Interviewer: What are we starting from, and how does it sit?

The target, an RNA-binding protein from Candidatus Cloacimonadota, or possibly one domain of it: MKRVGKILEKVIKDLGIYKRFNEQKSLLYWNESVGDRISGKTKPLYAKNGKLIVEVENNVWMNELSFLKPEIIKKINQKIGSNAIDDILFFLKRG

The starting nanobody: QVQLQESGGGLVQPGGSLRLSCAASGRLSSDYDMSWFRQAPGKEREFVAVAPSGGGGTFYADSVQGRFTVSRDDAKNTVYLQMNSLKPEDTAVYYCAIFEFGSSGFADKYWGQGTQVTVSA

In silico complex, binder last:
Amino acid sequence: MKRVGKILEKVIKDLGIYKRFNEQKSLLYWNESVGDRISGKTKPLYAKNGKLIVEVENNVWMNELSFLKPEIIKKINQKIGSNAIDDILFFLKRG
Amino acid sequence: QVQLQESGGGLVQPGGSLRLSCAASGRLSSDYDMSWFRQAPGKEREFVAVAPSGGGGTFYADSVQGRFTVSRDDAKNTVYLQMNSLKPEDTAVYYCAIFEFGSSGFADKYWGQGTQVTVSA
């Protein structure tokens, strides 16, 4: 029973590490997934709990990026190879 | 509305340490992330560190990784920034910020007034 408990604890820990690792890959694939026009006006900061947090240079882009979210999320997850991200949250760089 | 009170800034020598604090008051949801940003003279504000709610780790800008540690005390609604091995390029006004996540798809962000950190011989 001790061996089974330790094996299960390691599997749960490894799955948690794997989840965080895949979430952080979203930062690496941001520019590629959104293209040159968007990448120059945005900066991904961190990801947690399936959400990618992105700083946006001005408020004109915040509403437009909300319309693009499903497509961006699909592209990011395709690059990662899993459904690591289920939402993107934006905030203004200067606001 | 939320108010943020920063403290702990000052003048230190290179290699020294400082600990910044930021206490939050007002109405907050249960899902908010507490963070630090900084702005050096003539430069854009830049992200430093964040301590998300609910655990799962802390995150840092590359320039401070390994030297700065962010932590939070949820009972006090307070975030801390322990800054070690300080360098002259760390000189900046340090701002506390809170990201509060709601149903709108946007994070509401609240700022403190800033505290000056100066690292010089």

Designer: Every structure and binding outcome here is computed, not measured. Numbering runs sequentially along each chain, without an antibody scheme. The binder's CDR1 and CDR2 gather around Tyr46 and Lys48 on a target strand, while CDR3 lies along the target strand from Leu89 to Leu92. The framework reaches target Leu45 and the C-terminal tail.

Interviewer: What does F59I do in CDR2?

Designer: It underperforms badly in silico. Binder Phe59 rests against target Gln24 and Tyr46, and with isoleucine no reliable binding mode emerges. The smaller, branched side chain probably cannot cover that surface.

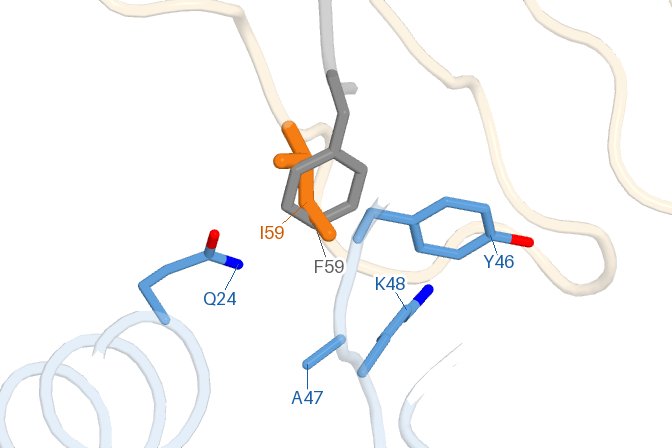
F59I near target Gln24 and Tyr46, with the old side chain gray, the new one orange and target residues blue. Throughout, dashed lines are the polar contacts of just the one model drawn; the discussion ignores those that don't recur across predictions.

Interviewer: And F106Q, D108R and K109E in CDR3?

Designer: That design comes out far behind the start in the prediction, with its placement uncertain. Originally, binder Phe106 touches target Met62 and Phe90, while binder Lys109 lies against target Phe91 and hydrogen-bonds to the Leu92 backbone. Binder Asp108 has no steady partner. No single swap can be blamed.

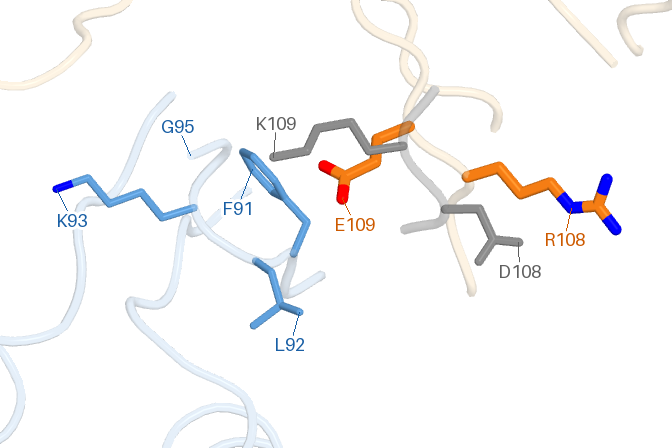
K109E and D108R beside target Phe91, Leu92 and Lys93.

Interviewer: How about F99Y, G105A and F106Y?

Designer: A much weaker binder is expected. Binder Phe99 sits against target Tyr46 and Phe91, and binder Gly105 grazes the target around Leu89 and Phe90. Two added hydroxyls and a methyl may crowd these spots, but the variant's position is too uncertain to tell.

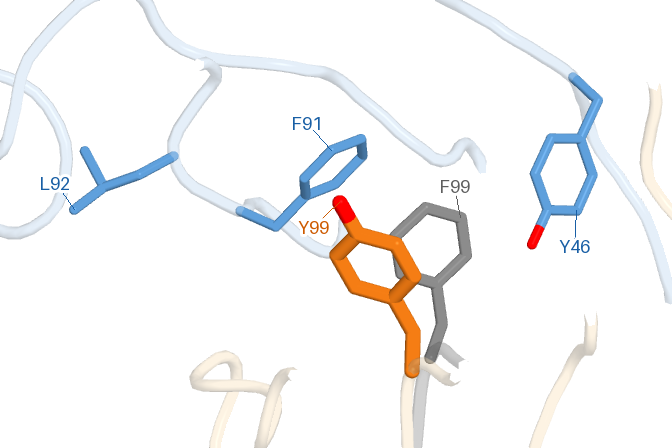
F99Y overlaid on the earlier pose, near target Tyr46 and Phe91.

Interviewer: What about F99R alone?

Designer: It falls far behind in the prediction and finds no dependable fit. Arginine puts a charge where phenylalanine met the target's Tyr46 and Phe91 rings, and burying it there is probably costly.

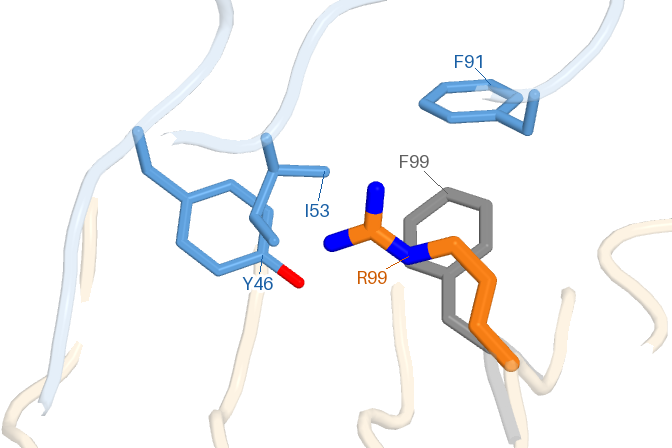
F99R overlaid on the earlier pose, among target Tyr46, Ile53 and Phe91.

Interviewer: What happens with D31Y, G105S and A107N?

Designer: They underperform heavily in silico, leaving the complex unresolved. At the start, binder Asp31 in CDR1 forms a salt bridge with target Lys48, and binder Ala107 shares a backbone hydrogen bond with target Phe90. Tyrosine removes the charge, though the CDR3 swaps could also contribute.

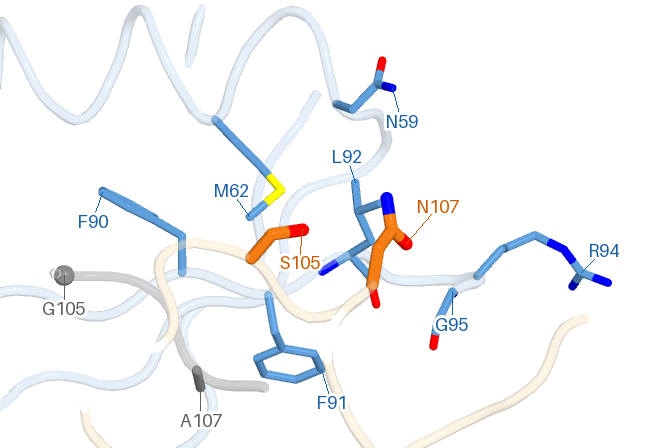
G105S and A107N overlaid on the earlier pose, near target Met62 and Phe90.

Interviewer: And P52M, F106Y and K109E?

Designer: The prediction is about level, so the start remains the current lead. The pose differs, however. Binder residue 52 leaves target Tyr46 and Lys48 for Arg20 and Gln24. Binder Tyr106 only brushes target Phe91, and binder Glu109 sits near the like-charged target Glu55. This tie says little about tolerance in the original pose.

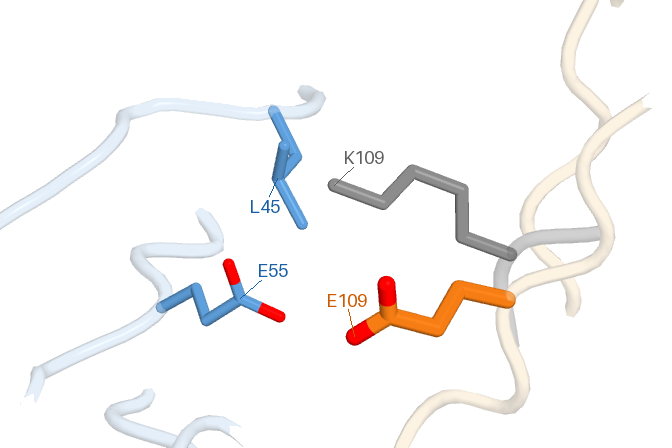
K109E near target Leu45 and Glu55, with the old binder overlaid on the new pose.

Interviewer: What do D33I, F101R and F106I give?

Designer: A far weaker predicted binder, with no settled orientation. Binder Asp33 normally hydrogen-bonds to target Tyr46 and pairs with the charge of Lys48, neither of which isoleucine's side chain can do. Binder Phe101 covers target Ile53 and Leu89, a greasy patch unlikely to suit arginine.

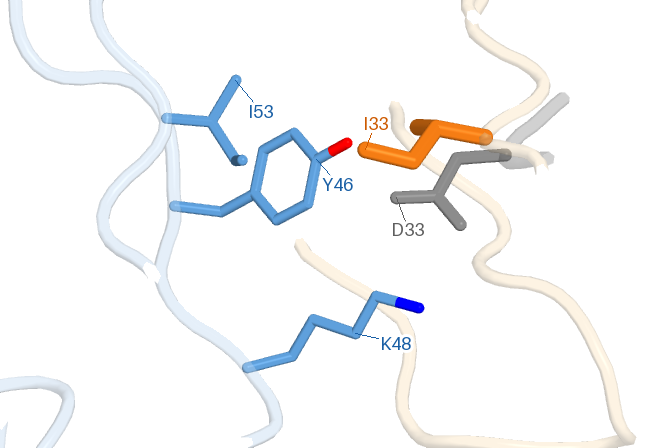
D33I overlaid on the earlier pose, beside target Tyr46 and Lys48.

Interviewer: How do G56K, F101H and F106A fare?

Designer: Far behind in the prediction, without a credible docking. Binder Gly56 only skims target Arg20, whereas both phenylalanines make hydrophobic contacts. Losing those rings is a plausible cause, though not an isolated one.

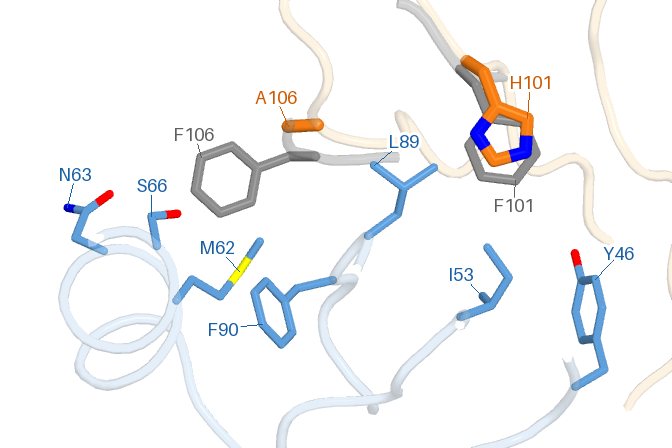
F101H and F106A overlaid on the earlier pose, near target Ile53, Met62, Leu89 and Phe90.

Interviewer: And D31W by itself?

Designer: It underperforms sharply in silico and cannot be placed reliably. Tryptophan gives up the salt bridge to target Lys48 and adds bulk, suggesting that a small acid suits this position.

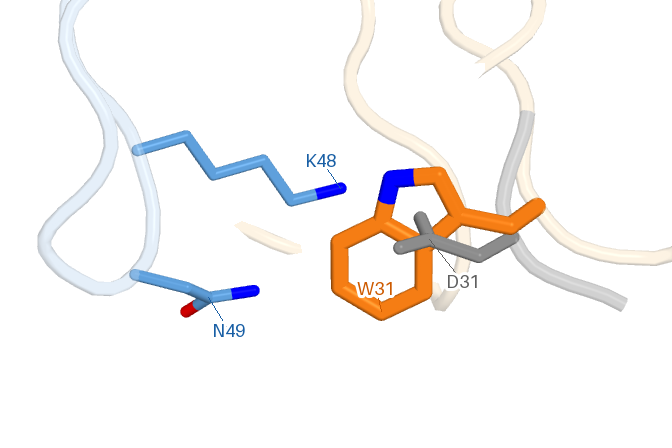
D31W beside target Lys48 and Asn49.

Interviewer: What about F106L?

Designer: Expected binding is much weaker. Leucine is still hydrophobic, yet no clear arrangement replaces the ring's contacts with target Met62 and Phe90. Greasiness alone is apparently insufficient here.

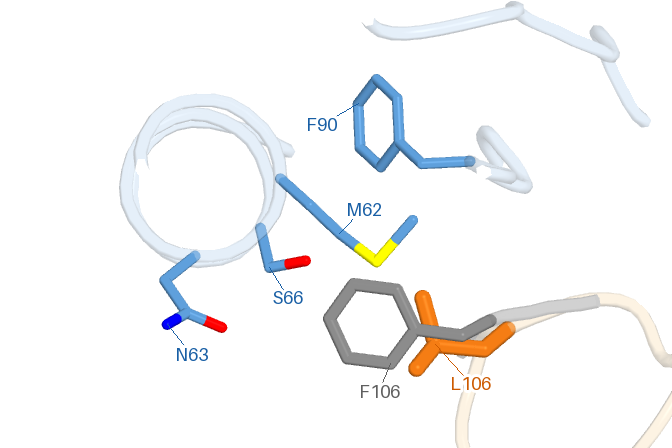
F106L near target Met62, Ser66 and Phe90.

Interviewer: How do D33E, S53P and G105Y compare?

Designer: They trail far behind in the prediction, with no trustworthy pose. Glutamate lengthens the acid that meets target Tyr46 and Lys48, proline constrains CDR2 where serine grazed that lysine, and tyrosine adds a ring where glycine skirted the target strand. Any could disturb the fit.

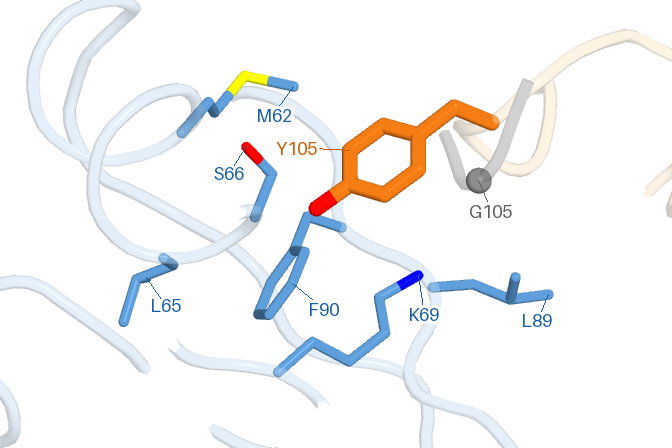
G105Y among target Met62, Ser66, Lys69 and Phe90.

Interviewer: And F106T?

Designer: It underperforms the start in silico, though less severely than leucine. The ring against target Met62 and Phe90 is again gone and the placement is doubtful, so contacts don't explain the milder loss.

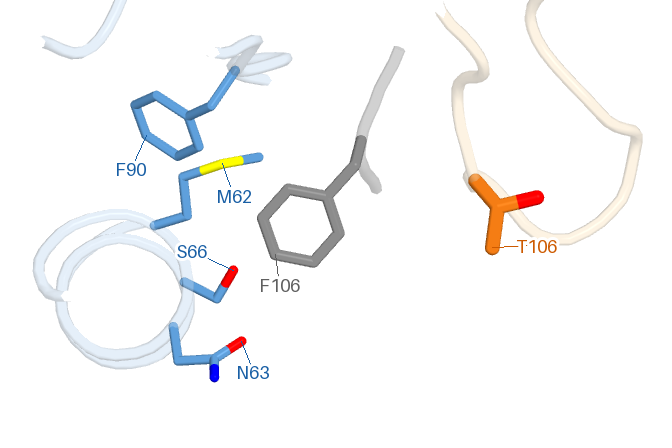
F106T overlaid on the earlier pose, near target Met62, Ser66 and Phe90.

Interviewer: What does F59W do?

Designer: It outperforms the start in silico and becomes the current lead. Binder Trp59 retains target Gln24 and Tyr46, adds Arg20, Glu23, Leu27 and Ala47, and hydrogen-bonds to the Ala47 backbone. Its larger ring seems to span helix and strand, consistent with isoleucine's loss. Elsewhere, binder Glu44 gains a salt bridge to target Arg94, and binder Ser53 a hydrogen bond to target Lys48.

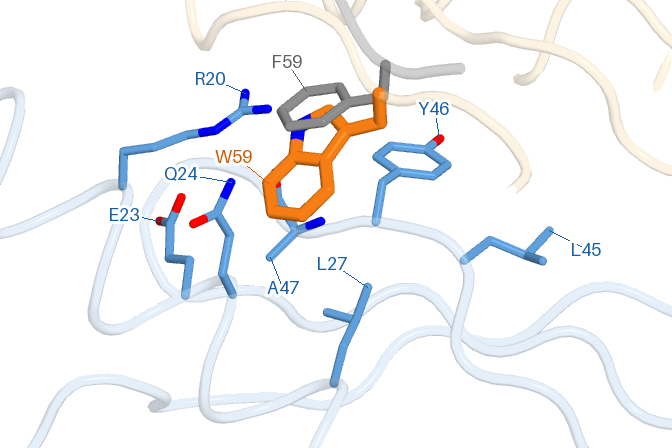
F59W among target Arg20, Glu23, Gln24, Leu27, Tyr46 and Ala47.

Interviewer: With Trp59 kept, what about F99M?

Designer: That comes out ahead in the prediction and is carried forward. Methionine touches the same target residues, Tyr46 and Phe91, so the contacts alone don't explain it. A flexible, nonpolar chain may settle more comfortably against those rings.

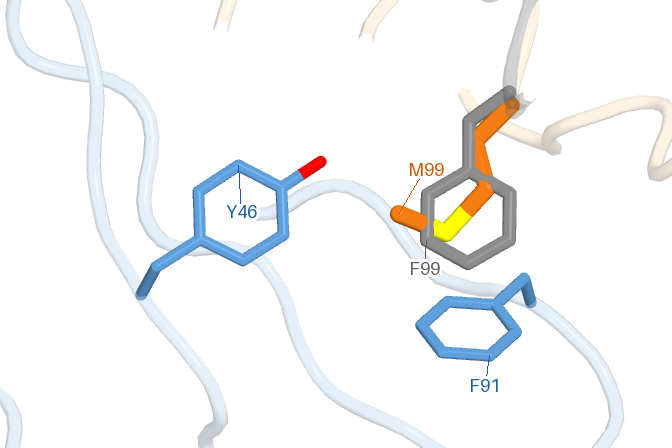
F99M beside target Tyr46 and Phe91.

Interviewer: And D108K?

Designer: It ties with the current lead in silico and isn't kept. Neither aspartate nor lysine holds a steady target contact, which probably explains why reversing the charge matters so little.

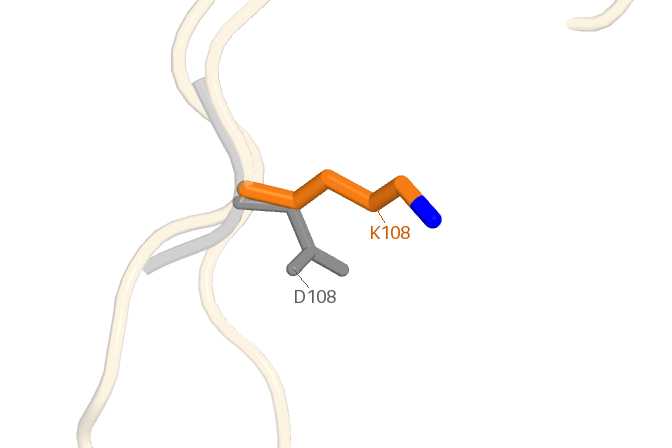
D108K, with no target residue close enough to be drawn.

Interviewer: What about M99V, F101Y and G105S?

Designer: That design is expected to be a much weaker binder, and its docking is uncertain. Valine shortens the reach toward target Tyr46 and Phe91, and tyrosine brings a hydroxyl toward target Ile53 and Leu89. In the current lead, binder Gly105 shares a backbone hydrogen bond with target Phe90, which serine might disrupt.

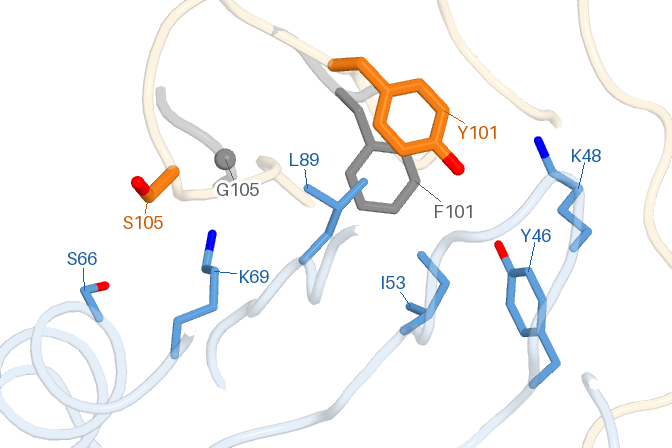
F101Y and G105S near target Ile53, Ser66, Lys69 and Leu89.

Interviewer: How do P52Q, G57Q and D108K do?

Designer: They are roughly even in the prediction, so the current lead stands. Binder Gln52 keeps proline's contacts with target Tyr46 and Lys48 and adds a hydrogen bond to the Ala47 backbone. Binder Gln57 hydrogen-bonds to target Arg20, which glycine only skimmed, while binder Lys108 remains unengaged. Extra contacts need not improve a design.

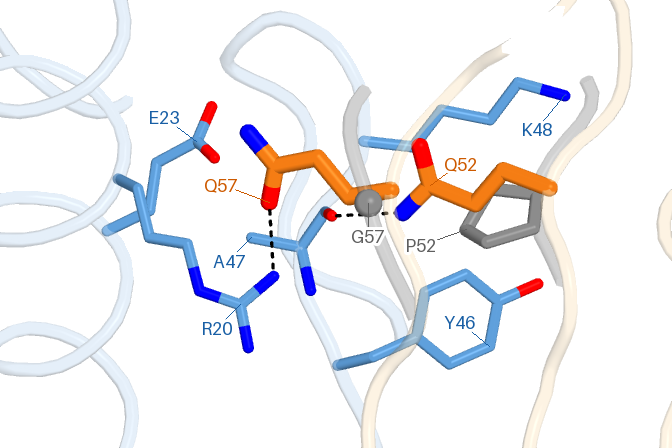
P52Q and G57Q near target Arg20, Tyr46, Ala47 and Lys48.

Interviewer: And P52Q with F106N and A107G?

Designer: This outperforms the current lead in silico, and all three swaps are kept. Binder Gln52 again bonds to the target's Ala47 backbone. Binder Asn106 gives up target Met62 but stays against Phe90, hydrogen-bonding to its backbone and to target Ser66. Binder Gly107 preserves alanine's backbone bond to target Phe90.

Nearby, binder Phe37 shifts from target Phe91 to Leu45 and Glu55. Target Tyr46 gains binder Phe47 and loses Met99, and binder Glu44 no longer rests against target Lys93. Asparagine's polar bonds may compensate for the missing ring, but no swap can take sole credit.

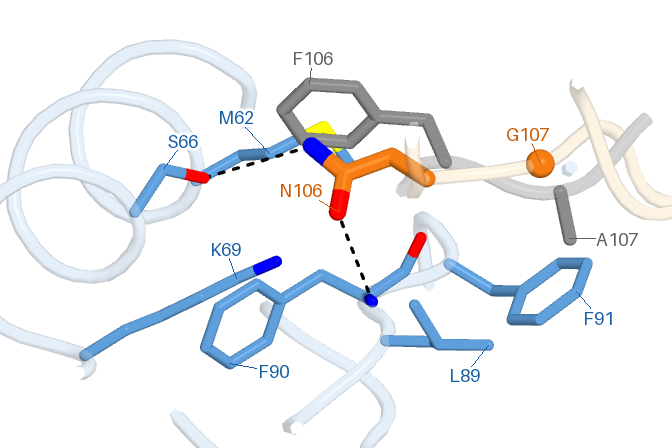
F106N and A107G near target Met62, Ser66 and Phe90.

Interviewer: What does D33H do to that design?

Designer: It drops far behind in the prediction, with no convincing fit. Binder Asp33 supplies a hydrogen bond to target Tyr46 and a salt bridge to Lys48. Histidine, bulkier and lacking the negative charge, probably cannot fill both roles.

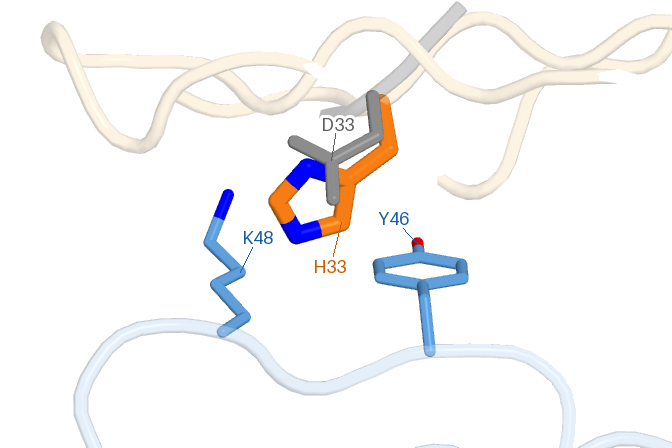
D33H overlaid on the earlier pose, beside target Tyr46 and Lys48.

Interviewer: Which design is best overall?

Designer: The one carrying P52Q, F59W, F99M, F106N and A107G. It is expected to be a far stronger binder than the start, and its interface is predicted with confidence.

Its sequence: QVQLQESGGGLVQPGGSLRLSCAASGRLSSDYDMSWFRQAPGKEREFVAVAQSGGGGTWYADSVQGRFTVSRDDAKNTVYLQMNSLKPEDTAVYYCAIMEFGSSGNGDKYWGQGTQVTVSA

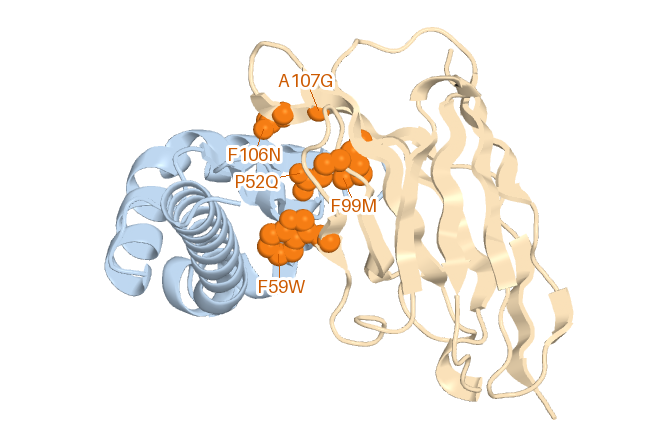
The final complex, with the target pale blue, the binder pale orange and side chains that differ from the start as orange spheres.

Interviewer: So what does this target want from a binder?

Designer: The predictions favor aspartates at binder positions 31 and 33 to meet target Lys48, a large aromatic at 59 between the target's helix and Tyr46, and a flexible, nonpolar methionine at 99 against target Phe91. Single swaps support each choice.

Less directly, they favor binder Phe101 over target Ile53 and Leu89, glycine at binder 105, and binder Lys109 reaching target Glu55 and the backbone near the tail. Binder Asn106 and Gly107, which bond to the target's Phe90 backbone, are favored as a set with Gln52.

The swaps to avoid in the binder are rings replacing the CDR1 acids, a smaller branched residue at 59, arginine at 99, and leucine or threonine alone at 106. Enlarging Gly105 also looks risky, although it only ever changes alongside other swaps.